The target is an OmpA family protein from Gammaproteobacteria, with this sequence: MQPQSDELAQSIAETGKAIVHINFAVDSAKIEASSQTAIQEIVKLLQQNPQLKLSIDGHTDNTGLAQHNLKLSESRAEAVKNALIQSDIQADRLQPGGFGATQPIADNTTDEGKALNRRVELVKIQ

Our starting design is an 84-residue minibinder: SKEELLEEARKLFPDAFNKLTEEEREDLVKDPRFQAKRGGEKAIDDLYSLYEREYEESDDEETRELVLLMMSIVKKIHEEYFDQ

Structure prediction before any mutation:
Amino acid sequence: MQPQSDELAQSIAETGKAIVHINFAVDSAKIEASSQTAIQEIVKLLQQNPQLKLSIDGHTDNTGLAQHNLKLSESRAEAVKNALIQSDIQADRLQPGGFGATQPIADNTTDEGKALNRRVELVKIQ
Amino acid sequence: SKEELLEEARKLFPDAFNKLTEEEREDLVKDPRFQAKRGGEKAIDDLYSLYEREYEESDDEETRELVLLMMSIVKKIHEEYFDQ
Repeated sequence: MQPQSDELAQSIAETGKAIVHINFAVDSAKIEASSQTAIQEIVKLLQQNPQLKLSIDGHTDNTGLAQHNLKLSESRAEAVKNALIQSDIQADRLQPGGFGATQPIADNTTDEGKALNRRVELVKIQ
Repeated sequence: SKEELLEEARKLFPDAFNKLTEEEREDLVKDPRFQAKRGGEKAIDDLYSLYEREYEESDDEETRELVLLMMSIVKKIHEEYFDQ
């Protein structure tokens, strides 16, 4: 289920952040076509809130090596930023970064928890 | 400074250090500093723990030496940001 821009805006207003599950090709930063709707909802969010600046924080589950996951999550955050720039969002509104597996929100010992941890967070920059 | 951290790592782990590219050497400092700045003490502690697990699970000496190198830098950056 892809969140809509008003749901993203509400989450950011309430908690300072919003979670987006963007599908990437396996072990890659390439955004799958199935996630184009999610990208467009982020574009709408940023267009409807022209003062909003976001960090784009990439996160992985704990599978594999920490160094690899740091680089992968960083590359994935960069790919999201680049997709937003292609839709005319100003680059200085977007700060990508990768946390790898250091910020779990769910249990990394289950497949369901790992899927929740594989996410992008849009965090309001203060 | 980054230069001091990298020089210390080179002295402690010369074989592992010399096998890294310049970009990989820069990432040794950049990655844990990002964790400290954006994720706080918990994030850099979690990074250290992930490297500890990798060290314990590895049966390859070359990999273990690289992980020790990475852990040494993470520890210094933890001290830089969070020790009094």

The site on the target has three parts. A helix presents A66, Q67, L70, K71 and E74, strands contribute S55, D57, G97 and G98, and loops supply N62, G64, L65, F99 and A101 through P104. The binder faces them with its helices 3, 4 and 5. All the structures and outcomes here are model predictions, untested by experiment. We compare each mutant with the parent, meaning the best design so far.

We begin with K76R, on binder helix 5, where the lysine has no lasting contact with the target. The model says K76R weakens the interface. The arginine finds no steady partner either, so the contacts do not explain the loss.

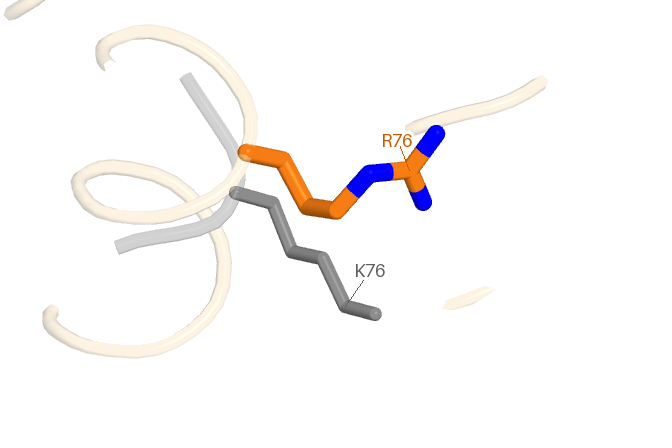
K76R, with the old side chain in gray and the new in orange; target residues, blue in close-ups, are too distant to appear here. Each close-up shows one of several predicted models, with close polar atoms joined by dashes; the description keeps to bonds found in a majority of the models.

Q35W, on helix 3, replaces a glutamine that hydrogen-bonds to the target's F99 backbone and to T102, which it also rests against. Against the target, this mutant is predicted to perform far worse than the parent. The model cannot place the binder reliably, perhaps because tryptophan is too bulky to fit beside this loop.

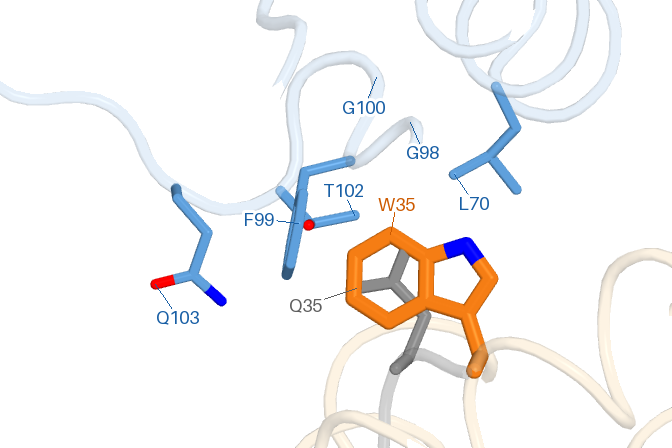
Q35W, with target residues including L70, F99 and T102.

D46N, on helix 4, changes an aspartate lying against target T102. Placed in the parent, it brings a large favorable shift in predicted binding, and we carry it forward. The asparagine keeps the packing and adds a hydrogen bond to the T102 backbone. An amide is about the size of a carboxylate but is neutral and can donate hydrogen bonds, which probably suits this close approach.

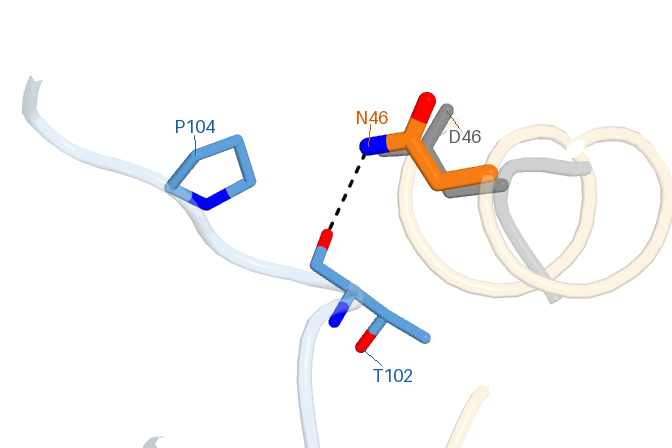
D46N, with target residues T102 and P104.

In Q35V+T63M, the outgoing glutamine packs against target F99 and T102 and hydrogen-bonds to the latter, while the threonine, on helix 5, has no regular partner. Against the parent, the pair likely wins on binding, so both substitutions stay. The valine rests on T102 and the methionine grazes target L65. Elsewhere, binder D27 and L47 gain packing with target K71 and L70 respectively, and binder E54 loses its packing with A66. A compact side chain may suit position 35, but we cannot credit either substitution alone.

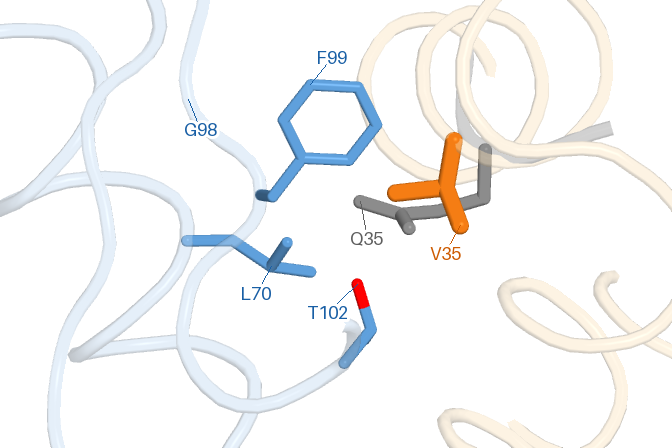
Q35V, with target residues L70, G98, F99 and T102.

E54V, on helix 4, replaces a glutamate that lies along target L65 and hydrogen-bonds to the A66 backbone. For this mutant, predicted affinity declines sharply, and no dependable binding arrangement emerges. Valine is short and its side chain cannot hydrogen-bond, so the binder may have lost an anchor.

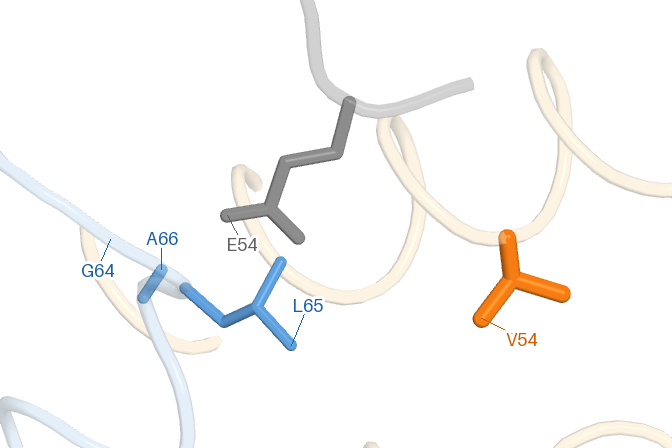
E54V laid onto the parent's pose, with target residues G64, L65 and A66.

D31F, on helix 3, changes an aspartate that hydrogen-bonds to target Q67 and sits near the similarly charged E74. Built from the parent, this mutant is predicted to be the stronger binder, and it becomes the new parent. The ring lies across target L70, K71 and E74, although binder D27 loses its packing with K71. The gain plausibly comes from removing repulsion while covering the leucine and the hydrocarbon stems of its charged neighbors.

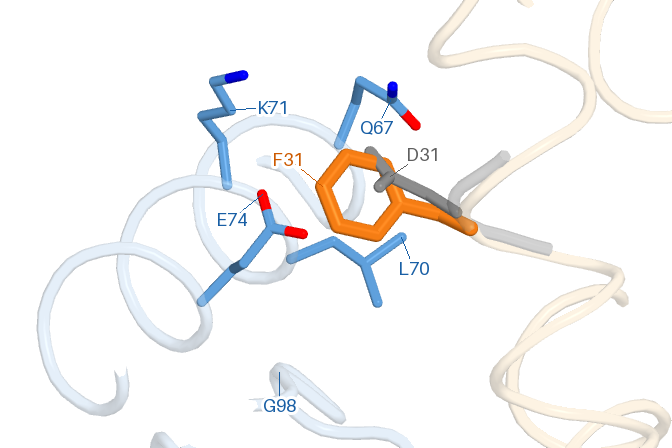
D31F, with target residues Q67, L70, K71, E74 and G98.

A43S, on helix 4, adds a hydroxyl to an alanine that only brushes target T102 and Q103. The model says the interface is about as strong as before, so we keep the alanine. The serine hydrogen-bonds to Q103, but that may merely replace a bond to water.

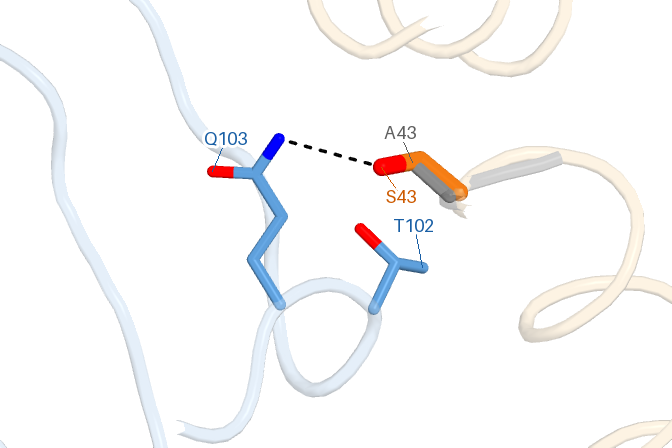
A43S, with target residues T102 and Q103.

L28K+L50F changes a helix 3 leucine that skims target Q67 and a helix 4 leucine seated on target A66 and A101. This mutant is expected to perform much worse against the target than the parent. The lysine makes no steady contact, while the phenylalanine reaches A66, A101 and T102. The binder shifts, bringing its F31 onto target F99 and T102 and breaking the salt bridges from its E23 and D27 to target K71. The larger ring at 50 may force that move, though L28K could contribute.

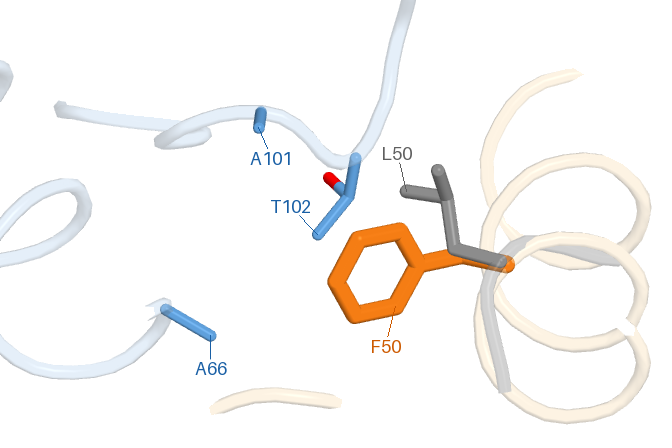
L50F, with the parent laid onto the new pose and target residues A66, A101 and T102.

E54W takes us back to the glutamate that holds target L65 and the A66 backbone. In the parent, this substitution shifts predicted binding unfavorably. Tryptophan packs against target L65 and Q67 but, like valine, offers no replacement for the backbone hydrogen bond. Its packing may be why it costs less than valine.

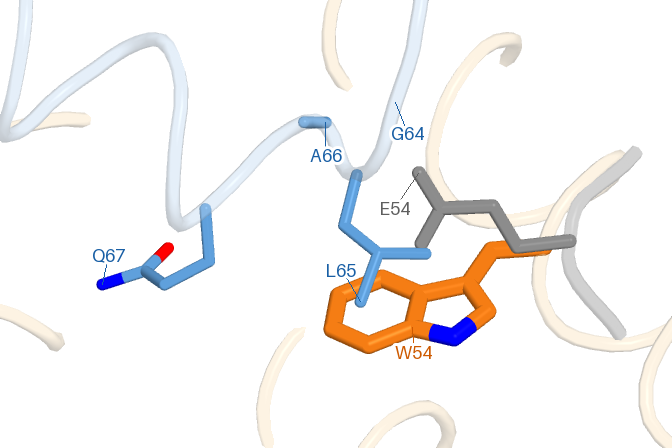
E54W, with target residues G64 through Q67.

F31Y+M70R alters the ring covering target L70, K71 and E74, along with a helix 5 methionine resting on target Q67. Against the parent, the pair likely ties on binding, and we do not adopt it. Both new residues preserve the packing, the tyrosine hydrogen-bonds to E74, and binder K30 no longer sits near target K71. The preserved packing may matter more than these polar changes, or opposing effects may cancel.

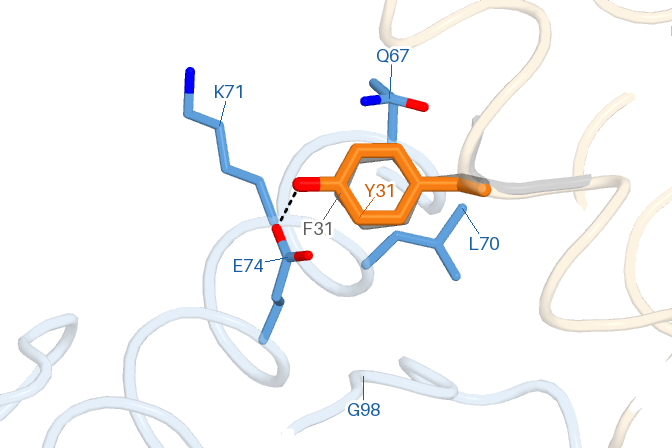
F31Y, with target residues including L70, K71 and E74.

R38K, on helix 3, replaces an arginine that hydrogen-bonds to target S55, forms a salt bridge with D57 and leans on F99. Computed affinity holds roughly steady, and the parent stands. Lysine retains only the F99 packing, which suggests that the two polar links add little net benefit.

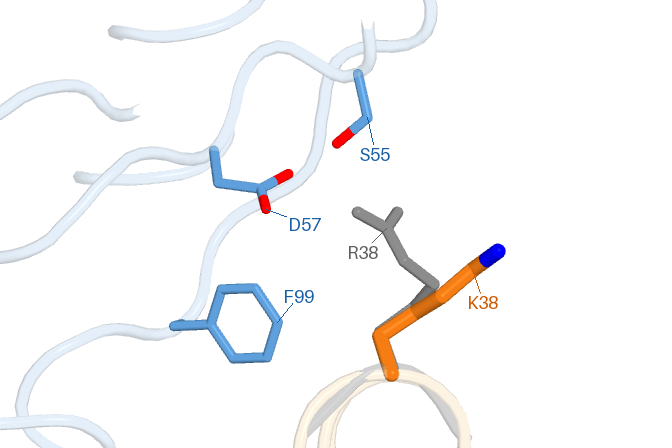
R38K, with target residues S55, D57 and F99.

L50R puts a charge in place of the leucine on target A66 and A101. Made from the parent, this mutant is modelled as the weaker binder. The arginine turns to target N62, packing there and bonding to its backbone, while binder D27 comes near the like charge of target E74. Leaving the two alanines probably sacrifices a snug nonpolar fit.

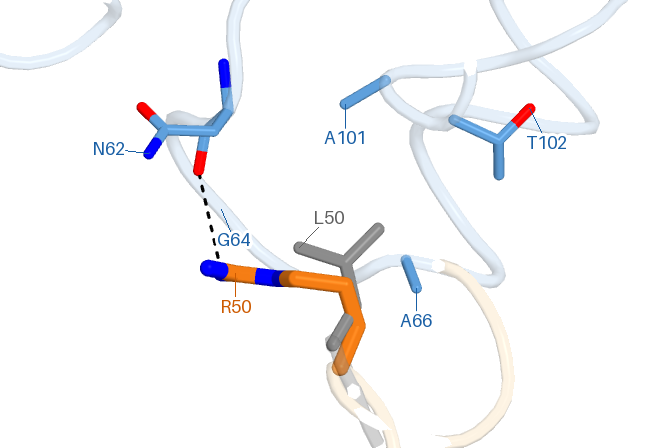
L50R, with target residues including N62, A66 and A101.

G39Q, on helix 3, gives a side chain to a position that just meets target F99 and Q103. The model says G39Q greatly weakens the interface. The glutamine packs against both residues, but binder F34 loses contact with target G98. The added bulk seems to prop the surfaces apart.

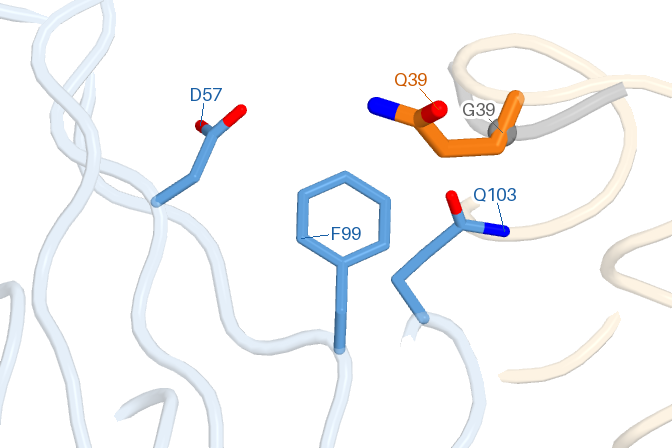
G39Q, with target residues D57, F99 and Q103.

A43T revisits the alanine lightly touching target T102 and Q103. Against the target, this mutant is predicted to perform on par with the parent, which we retain. Threonine packs against target F99, T102 and Q103 and hydrogen-bonds to Q103. Binder L50 gains contact with T102 as binder V35 loses it, so the packing may be redistributed more than improved.

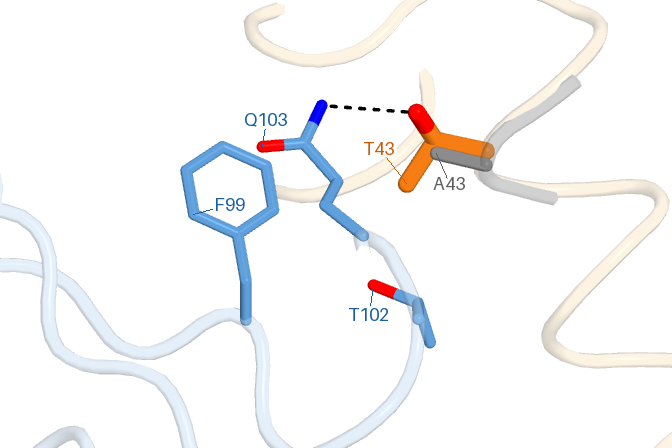
A43T, with target residues F99, T102 and Q103.

F31E+M70E swaps in acids for the ring on target L70, K71 and E74 and the methionine on target Q67. Placed in the parent, the pair moves predicted binding unfavorably. Binder E31 touches L70 and bonds to Q67 but lies near the negative E74, while binder E70 scarcely reaches Q67. Binder V35 gains packing with target F99, yet binder D27 approaches E74 and binder R38 loses its bridge to D57. Repulsion and lost packing are plausible causes, though we cannot divide the blame between the substitutions.

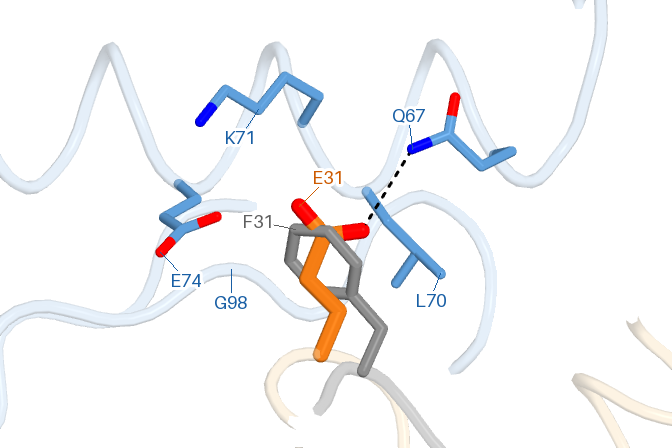
F31E, with target residues including Q67, L70 and E74.

K30R+F31L changes a helix 3 lysine that pairs with target E74 near the positive K71, plus the neighboring ring on target L70, K71 and E74. The pair likely ties with the parent on binding and is not kept. Arginine reproduces the lysine's contacts, and leucine still covers L70 and K71, hinting that position 31 needs a nonpolar surface more than a ring.

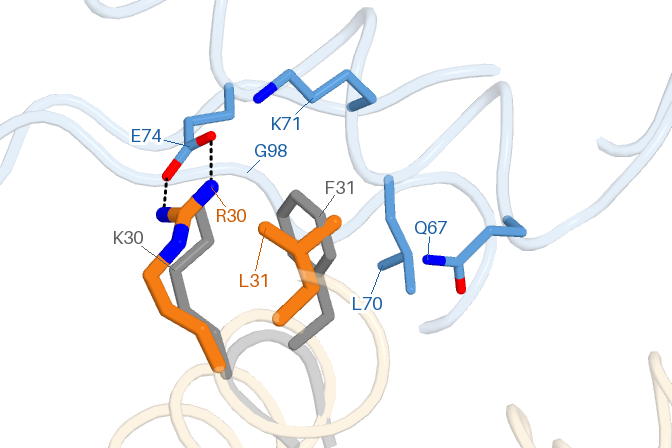
K30R+F31L, with target residues including L70, K71 and E74.

The best design overall is therefore D31F+Q35V+D46N+T63M, predicted to bind far better than the start, with a confidently modelled interface. Here is its sequence: SKEELLEEARKLFPDAFNKLTEEEREDLVKFPRFVAKRGGEKAIDNLYSLYEREYEESDDEEMRELVLLMMSIVKKIHEEYFDQ

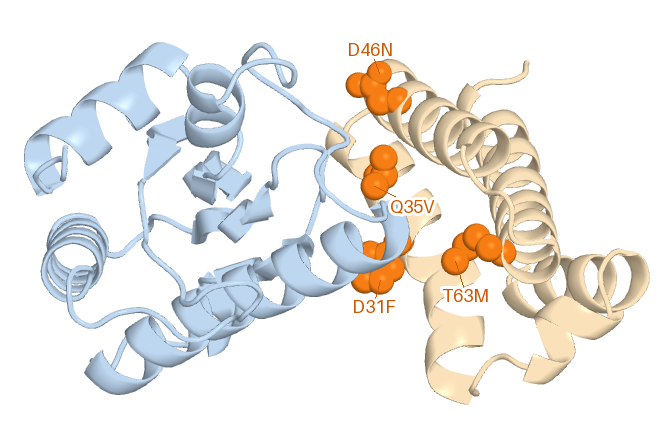
The whole final complex, with the target pale blue, the binder pale orange and side chains that differ from the start as orange spheres.

So what does this target want? Along its helix, the predictions favor a hydrophobic residue at binder position 31, covering target L70 and K71, with salt bridges nearby from binder E23, D27 and K30. They favor leucine at 50, on target A66 and A101, and glutamate at 54, bonded to the A66 backbone. Along the target loop from F99 to Q103, they favor a neutral amide at binder position 46, a modest side chain such as valine at 35, and glycine at 39, which appears to let binder F34 lie close against the target.

Binder positions 38 and 43 tolerate conservative substitutions, and extra hydrogen bonds there bring no clear predicted gain. The predictions argue against added bulk at 35, 39 and probably 50, against charge at 46 or 50, against an acid facing target E74, and against giving up the backbone hydrogen bond at 54.